Editing an antibody Fv against a cytidine deaminase

The target is a cytidine deaminase from Rhodobacterales: MTLTNSQIQNLITEAQAAMLEAHATYSNFMVGAALLMEDGSVIRGANIENASFGATICAERSAIASALSQGKRGIKAVAVTNATDAKITPCGICRQVLYEYGTDIPVICSNQMGEHIIYSISELLPHAFTLN

The starting Fv, with its heavy and light chains each numbered sequentially, is: VH: QVQLVQSGAEVKKPGASVKVSCKASGYTFTKYDIHWVRQAPGQGLEWMGYIDPSSGETKYNEKFKGKATMTSDTSASTAYMELSSLRSDDTAVYYCAREVEFTLWLEYWGQGTTVTVSS VL: DIVMTQSPSTLSASVGDRVTITCKASQSVNKFVAWYQQKPGKAPKLLISDGSKLLSGVPSRFSGSGSGTEFTLTISSLQPDDFATYFCQQDLDFPATFGQGTKLEIK

The two are predicted to dock like this:
Amino acid sequence: MTLTNSQIQNLITEAQAAMLEAHATYSNFMVGAALLMEDGSVIRGANIENASFGATICAERSAIASALSQGKRGIKAVAVTNATDAKITPCGICRQVLYEYGTDIPVICSNQMGEHIIYSISELLPHAFTLN
Amino acid sequence: QVQLVQSGAEVKKPGASVKVSCKASGYTFTKYDIHWVRQAPGQGLEWMGYIDPSSGETKYNEKFKGKATMTSDTSASTAYMELSSLRSDDTAVYYCAREVEFTLWLEYWGQGTTVTVSS
Amino acid sequence: DIVMTQSPSTLSASVGDRVTITCKASQSVNKFVAWYQQKPGKAPKLLISDGSKLLSGVPSRFSGSGSGTEFTLTISSLQPDDFATYFCQQDLDFPATFGQGTKLEIK
């Protein structure tokens, strides 16, 4: 899949808007995500922290759960952002979840300035676990 | 290394069709889109569209929609572009190119295929 | 479509000269311009992306600058290998569009 720079910038902007809705009460580490779906829709997600840290939902999983529960199918691209200068990459759990639903989709890893780098899921999670 | 090898030159009459092939090697064919670029004699470059070999998804420059059909054969690591209803102004060199992953930047190019349409 | 307009169309220069090729976009394309070199009978070669990022293996005498609507490719000291046609390309939006080219000839 080929993305224009305007599509990339739009997904980053959507992820930044999603980040503002994060529930990061324990860490104050706000993360936003935006999914480009096969029908052209953009679905947002933000991290939702829990006192039982294992129950925390990352921004990417939040977006995927929202998309799938709405009956959306086919993730074409994902952008993630945060409120720091680091170009955030998905955590290991989110890499596995993204691998399940979009094997080689582009992952746009961005910072608060909108600077970014793009990885494929297979680059982020080589030799991924599968049940097939 | 990465290499794109195209089929040989074609001479066609108006109204015919032509299918240009682009054989890829040196990388995983399904990981990158294949783009097609036209260059008419003595003129600049025109982006025609791309095919995503992993899904078969295509994107066409509106100018070439209906004229060009892009396909791929993943088992042969080969992309194809068919031009239909050829006219004399379809005379050009046609390039295939591999993108820098997920971008419109065309890093690796085939040698080009000259298509000549004359009566 | 975003129109890319290059100037000059032809440029005559000598080995050792500093030359500048200009590309203007019909609307702002931020920094999202690439530059290609093409020699007769050969495919284009990508030199620069994102306005100024030099590709691996491209000589440091090549540089790109600009943002918004005006971009330049500069060759600081021409070598015999640099006589070619140069194209700019925007990659902000579909369709990708190229400038008409600048032919760099030996004086």
């Amino acid at each position: 899949m080929t993305l224009t720079n305007s599509q990339i910038q739009n997904l980053i902007t959507e992820a930044q808007a999603a980040m503002l809705e994060a529930h990061a009460t324990y860490s104050n580490f706000m993360v936003g995500a935006a999914l480009l779906m096969e029908d052209g829709s953009v679905i947002r997600g933000a991290n939702i922290e829990n006192a039982s840290f294992g129950a925390t939902i990352c921004a990417e999983r939040s977006a995927i759960a929202s998309a799938l529960s709405q009956g959306k199918r086919g993730i074409k691209a994902v952008a993630v952002t945060n409120a720091t200068d680091a170009k955030i990459t998905p955590c290991g759990i989110c890499r596995q979840v993204l691998y399940e639903y979009g094997t080689d989709i582009p992952v746009i890893c961005s910072n608060q300035m909108g600077e970014h780098i793009i990885y494929s899921i297979s680059e982020l999670l080589p030799h991924a676990f599968t049940l097939n | 290394q990465v290499q794109l090898v195209q089929s040989g030159a074609e001479v066609k009459k108006p109204g015919a069709s032509v299918k240009v092939s682009c054989k890829a090697s040196g990388y995983t064919f399904t990981k990158y889109d294949i783009h097609w670029v036209r260059q008419a004699p003595g003129q600049g470059l025109e982006w025609m569209g791309y095919i995503d070999p992993s899904s078969g998804e295509t994107k066409y420059n509106e100018k070439f929609k209906g004229k060009a059909t892009m396909t791929s054969d993943t088992s042969a690591s080969t992309a194809y572009m068919e031009l239909s209803s050829l006219r004399s102004d379809d005379t050009a060199v046609y390039y295939c190119a591999r993108e820098v992953e997920f971008t419109l930047w065309l890093e690796y190019w085939g040698q080009g295929t000259t298509v000549t349409v004359s009566s | 479509d975003i129109v890319m307009t290059q100037s000059p169309s032809t440029l005559s220069a000598s080995v050792g000269d500093r030359v500048t090729i200009t590309c203007k976009a019909s609307q702002s394309v931020n920094k999202f311009v690439a530059w290609y070199q093409q020699k007769p009978g050969k495919a284009p070669k990508l030199l620069i992306s994102d306005g100024s990022k030099l590709l691996s293996g491209v000589p440091s005498r090549f540089s790109g600058s600009g943002s918004g609507t005006e971009f330049t490719l500069t060759i600081s000291s021409l070598q015999p290998d640099d006589f070619a046609t140069y194209f700019c390309q925007q990659d902000l939006d579909f369709p990708a569009t190229f400038g008409q080219g600048t032919k760099l000839e030996i004086k």

All structures and binding outcomes here are computed predictions, not measurements.

Trial 1 tests heavy D33→S, and the predicted effect on binding is neutral. In CDR-H1, the aspartate rests against target M1 and hydrogen-bonds to the backbone of M1 and T2 and to the T2 side chain. Serine keeps only the bond to that side chain. Heavy E99 settles against target T2, which may compensate, although light L92 and F94 give up some contact. The starting Fv remains the working design.

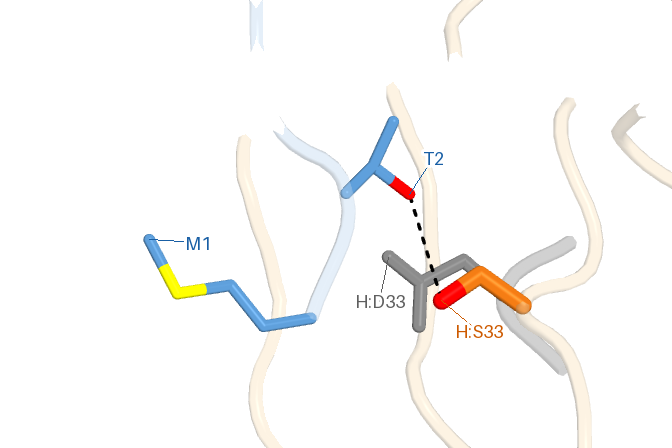
Heavy D33→S beside target M1 and T2, with the old side chain in gray, the new one in orange and target residues in blue. Here and below, any dashes link polar atoms that lie close in one sampled model; some don't hold up in repeat predictions, and the text doesn't count them.

In trial 2, heavy F102→R is predicted to bind worse than the working design. This CDR-H3 phenylalanine lies against target P106, I118 and S120, while its backbone pairs with that of target L3. Arginine keeps all of these but S120, and heavy E99 loses its hydrogen bond to target T2. A flexible, charged side chain probably suits this largely nonpolar patch less well than an aromatic ring does. The edit is dropped.

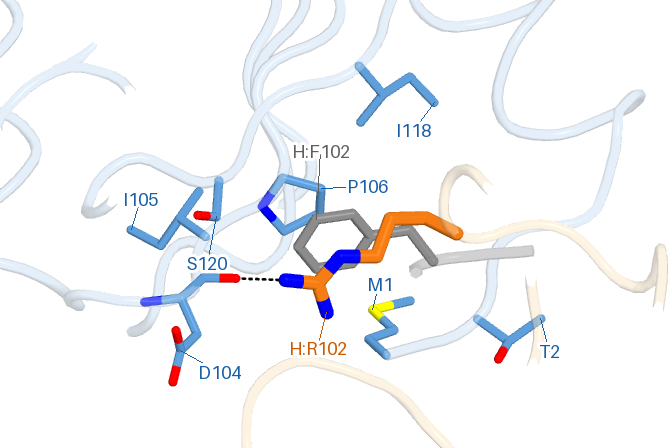
Heavy F102→R among target residues including P106, I118 and S120.

Trial 3 models heavy E101→R + light L92→W, and the predicted complex is stabilized. In CDR-H3, the glutamate sits near the like charge of target E123, whereas arginine forms a salt bridge with target D104 and a hydrogen bond to S120. In CDR-L3, tryptophan spreads across target N5, S6 and Q9, where leucine covers only S6. Better charge matching and broader packing could each help, but this trial cannot separate them. Both edits enter the working design.

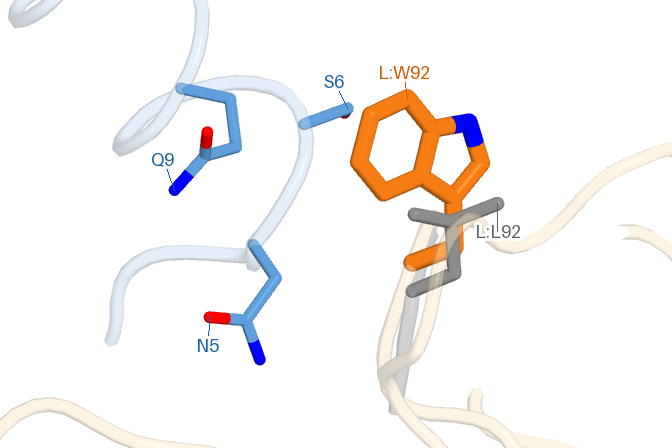
Light L92→W with target N5, S6 and Q9.

In trial 4, light D93→T + light F94→S gives a computed interface likely worse than the working design's. In CDR-L3, the aspartate hydrogen-bonds to target S6 and the phenylalanine leans on target T2 and T4. Their replacements only graze the target, and light W92 loses a backbone hydrogen bond to target T4. Either edit could be responsible, and neither is kept.

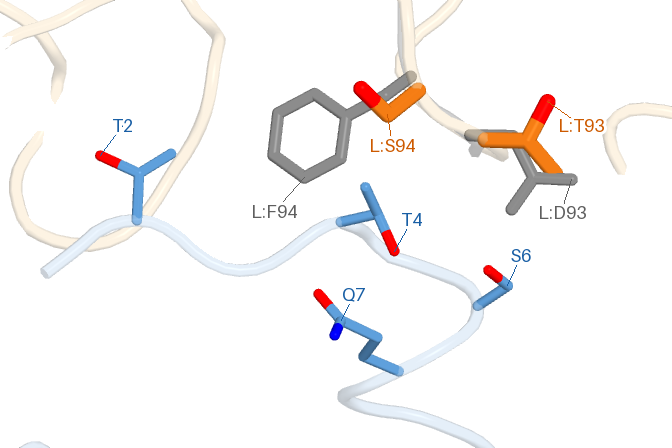
Light D93→T + light F94→S with target T2, T4, S6 and Q7.

Trial 5 evaluates heavy E99→T, and the prediction is neutral. The CDR-H3 glutamate hydrogen-bonds to target T2, while threonine makes no lasting contact. That bond seems dispensable, perhaps because heavy D33 and H35 also bond to the same target residue. The working design keeps its glutamate.

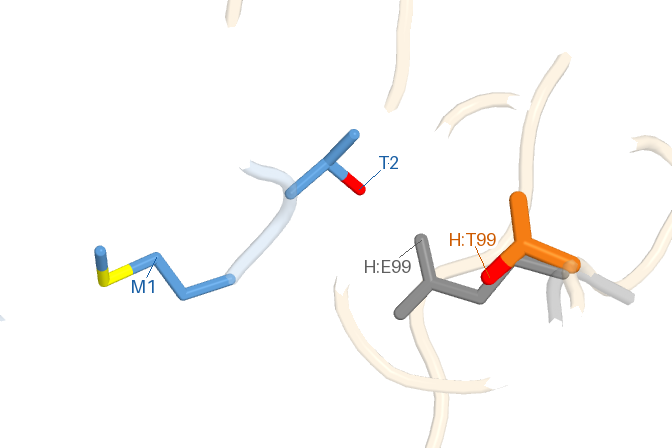
Heavy E99→T with target M1 and T2.

In trial 6, heavy D52→W is expected to bind less well than the working design. The CDR-H2 aspartate hydrogen-bonds to the backbone of target M1, whereas tryptophan simply rests against that residue. Heavy R101 also switches its salt bridge from target D104 to E123, and heavy F102 gains contact with target Y119. The added packing apparently does not repay the lost polar contacts, and the edit is set aside.

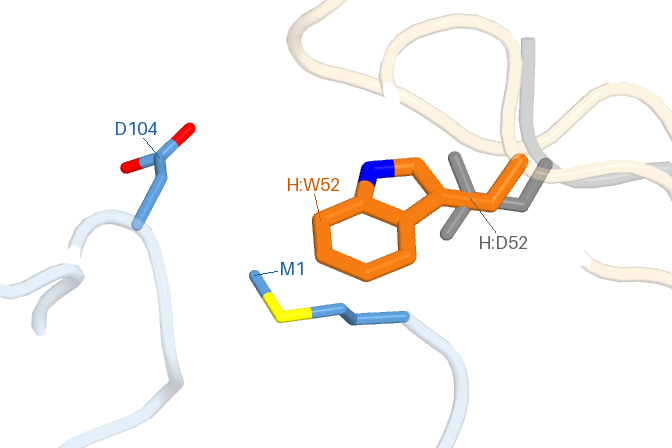
Heavy D52→W with target M1 and D104.

Trial 7 introduces heavy D52→M, and the modeled complex is destabilized. Methionine likewise trades the hydrogen bond for packing against target M1, and heavy R101 again loses its salt bridge with target D104. Together, the two replacements suggest that this position needs a short hydrogen-bond acceptor more than hydrophobic bulk. The aspartate stays.

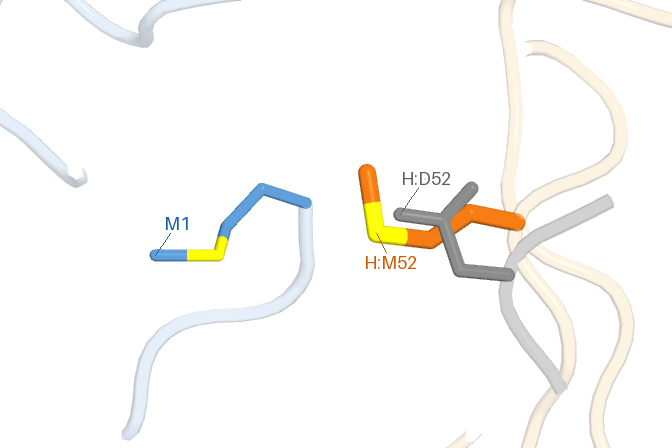
Heavy D52→M with target M1.

In trial 8, light W92→R yields a predicted interface about equal to the working design's. Arginine gives up the ring's contacts with target N5, S6 and Q9 but preserves the backbone hydrogen bonds to T4 and S6. The main chain may therefore matter more here than the ring does. Tryptophan is retained.

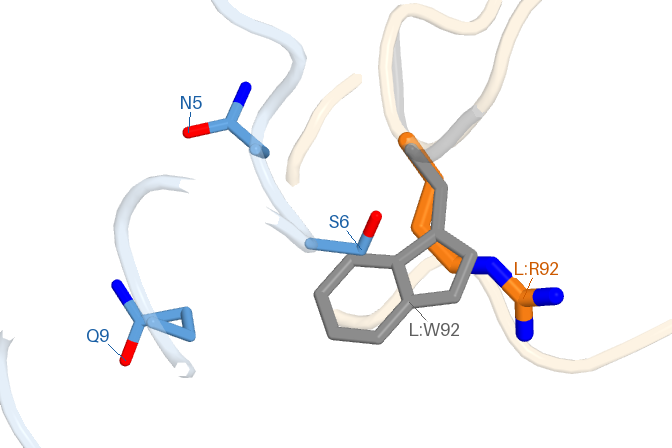
Light W92→R with target N5, S6 and Q9.

Trial 9 tests heavy D33→E + heavy E57→T, and the predicted effect is strongly unfavorable. The longer glutamate no longer holds target M1 and T2, and the threonine in CDR-H2 forfeits a salt bridge with target K76. Heavy H35, D52 and E99 also lose contacts with the target's first two residues. The extra length may upset a closely fitted network, but the lost salt bridge could matter too. Both edits are discarded.

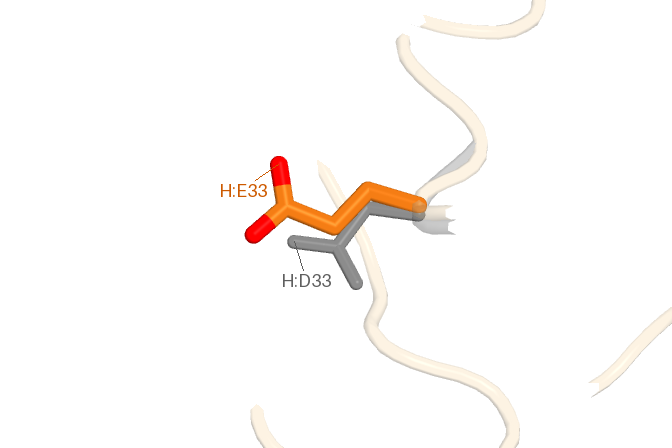
Heavy D33→E, with the old binder laid onto the new pose and no target residue near enough to draw.

In trial 10, heavy Y50→H is predicted to bind more weakly than the working design. Both rings sit against target T2 from CDR-H2, so the contacts do not explain the difference. Tyrosine stays.

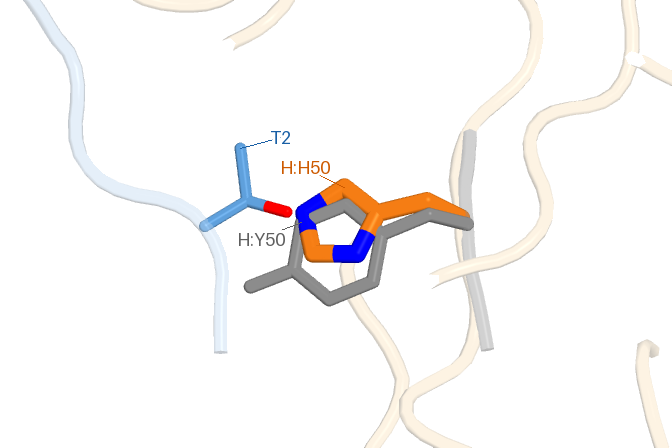
Heavy Y50→H with target T2.

Trial 11 models light D91→T, and the computed complex is greatly destabilized. This CDR-L3 aspartate hydrogen-bonds to target N5 through both its backbone and its side chain. With threonine, the Fv adopts a different pose, and the residue instead makes a backbone bond to target S6. The aspartate's hold on target N5 plausibly helps orient the whole Fv. The edit is rejected.

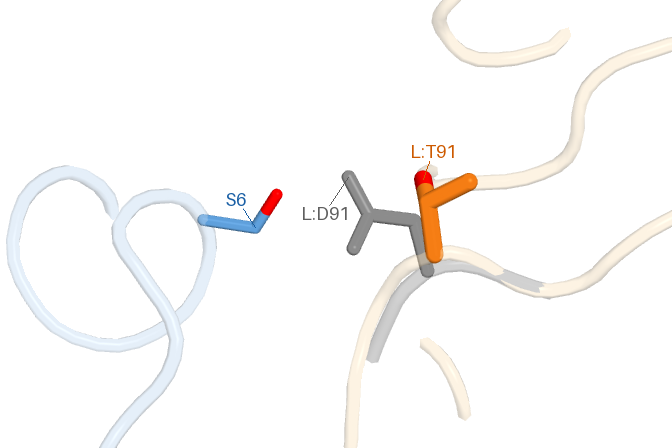
Light D91→T with target S6, the old binder laid onto the new pose.

In trial 12, heavy F102→R + light W92→S gives a predicted interface likely far worse than the working design's. No reliable pose emerges, so the new contacts cannot be read. The edits remove one ring from target I105, P106, I118 and S120 and another from target N5, S6 and Q9. The heavy edit is unfavorable alone in trial 2, but the serine's share is unknown. Neither is carried forward.

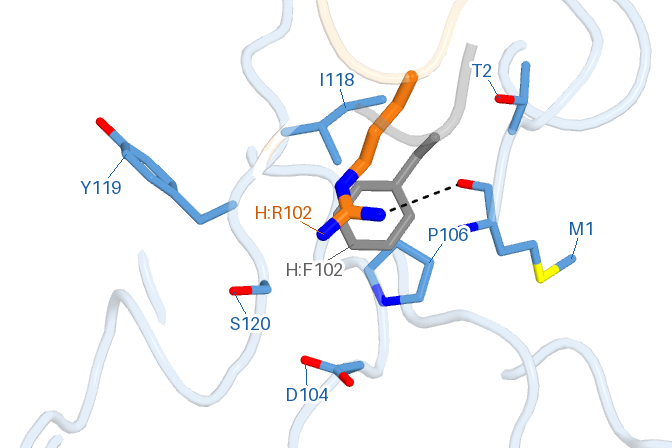
Heavy F102→R among target residues including P106, I118, Y119 and S120.

Trial 13 evaluates heavy W105→N, and the prediction for binding is favorable. The CDR-H3 tryptophan only brushes target N5, and asparagine has no consistent contact with the target. Light W92 also loses its backbone bond to target T4, so the contacts do not account for the gain. Removing bulk may let the neighboring loops settle, though that is conjecture. The edit joins the working design.

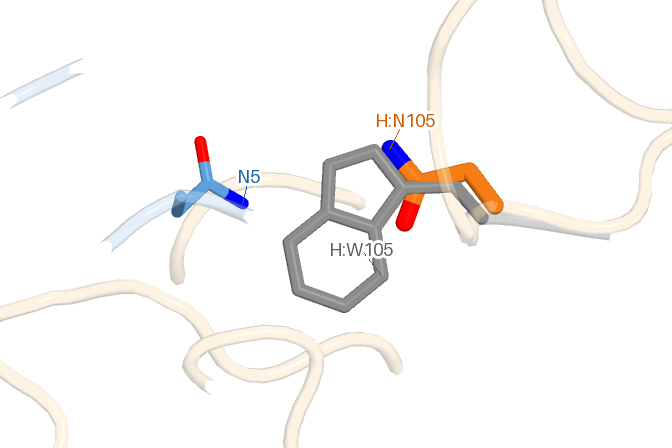
Heavy W105→N with target N5.

In trial 14, light L55→Q is expected to bind about as well as the working design. Neither side chain engages the target steadily from this CDR-L2 position. Light W92 regains its backbone bond to target T4 without evident benefit, and the edit is not kept.

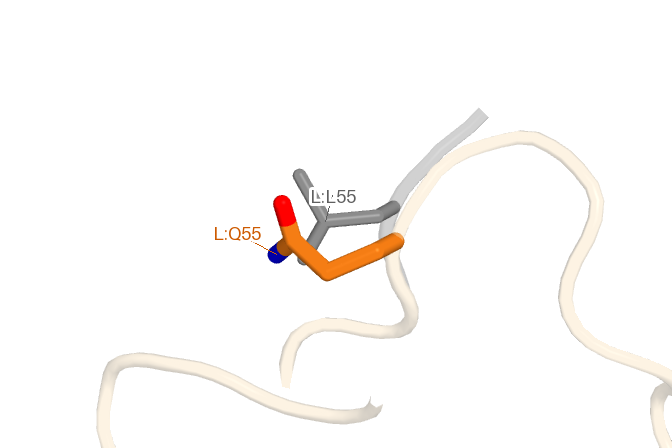
Light L55→Q, with no target residue near enough to draw.

The best design overall carries heavy E101→R + heavy W105→N + light L92→W and is predicted, with a confidently modeled interface, to bind far better than the start: VH: QVQLVQSGAEVKKPGASVKVSCKASGYTFTKYDIHWVRQAPGQGLEWMGYIDPSSGETKYNEKFKGKATMTSDTSASTAYMELSSLRSDDTAVYYCAREVRFTLNLEYWGQGTTVTVSS VL: DIVMTQSPSTLSASVGDRVTITCKASQSVNKFVAWYQQKPGKAPKLLISDGSKLLSGVPSRFSGSGSGTEFTLTISSLQPDDFATYFCQQDWDFPATFGQGTKLEIK

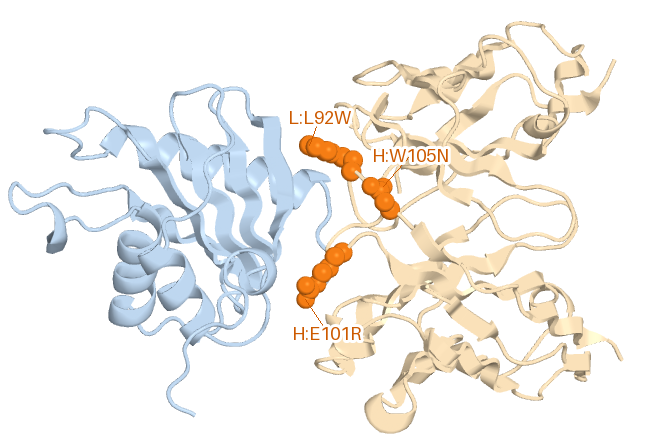
The whole final complex, with the target in pale blue, the binder in pale orange and the side chains that differ from the start as orange spheres.

Against this target, the predictions favor a binder that holds the N-terminal residues with closely fitted polar groups flanked by aromatic rings. That means aspartate at heavy 52 for the target M1 backbone, aspartate at light 91 for target N5, and tyrosine at heavy 50 against target T2. Nearby, they favor phenylalanine at heavy 102 on the nonpolar patch around target P106 and I118. Arginine at heavy 101, facing the acidic target D104, is favored together with tryptophan at light 92, and the smaller asparagine is preferred to tryptophan at heavy 105.

The predictions tolerate serine at heavy 33, threonine at heavy 99, glutamine at light 55 and arginine at light 92, each taken singly. They argue against arginine at heavy 102, hydrophobic bulk at heavy 52, histidine at heavy 50 and threonine at light 91. They also favor preserving the acidic pair of heavy D33 and E57 and the polar and aromatic pair of light D93 and F94, although the evidence does not say which member of each pair matters more.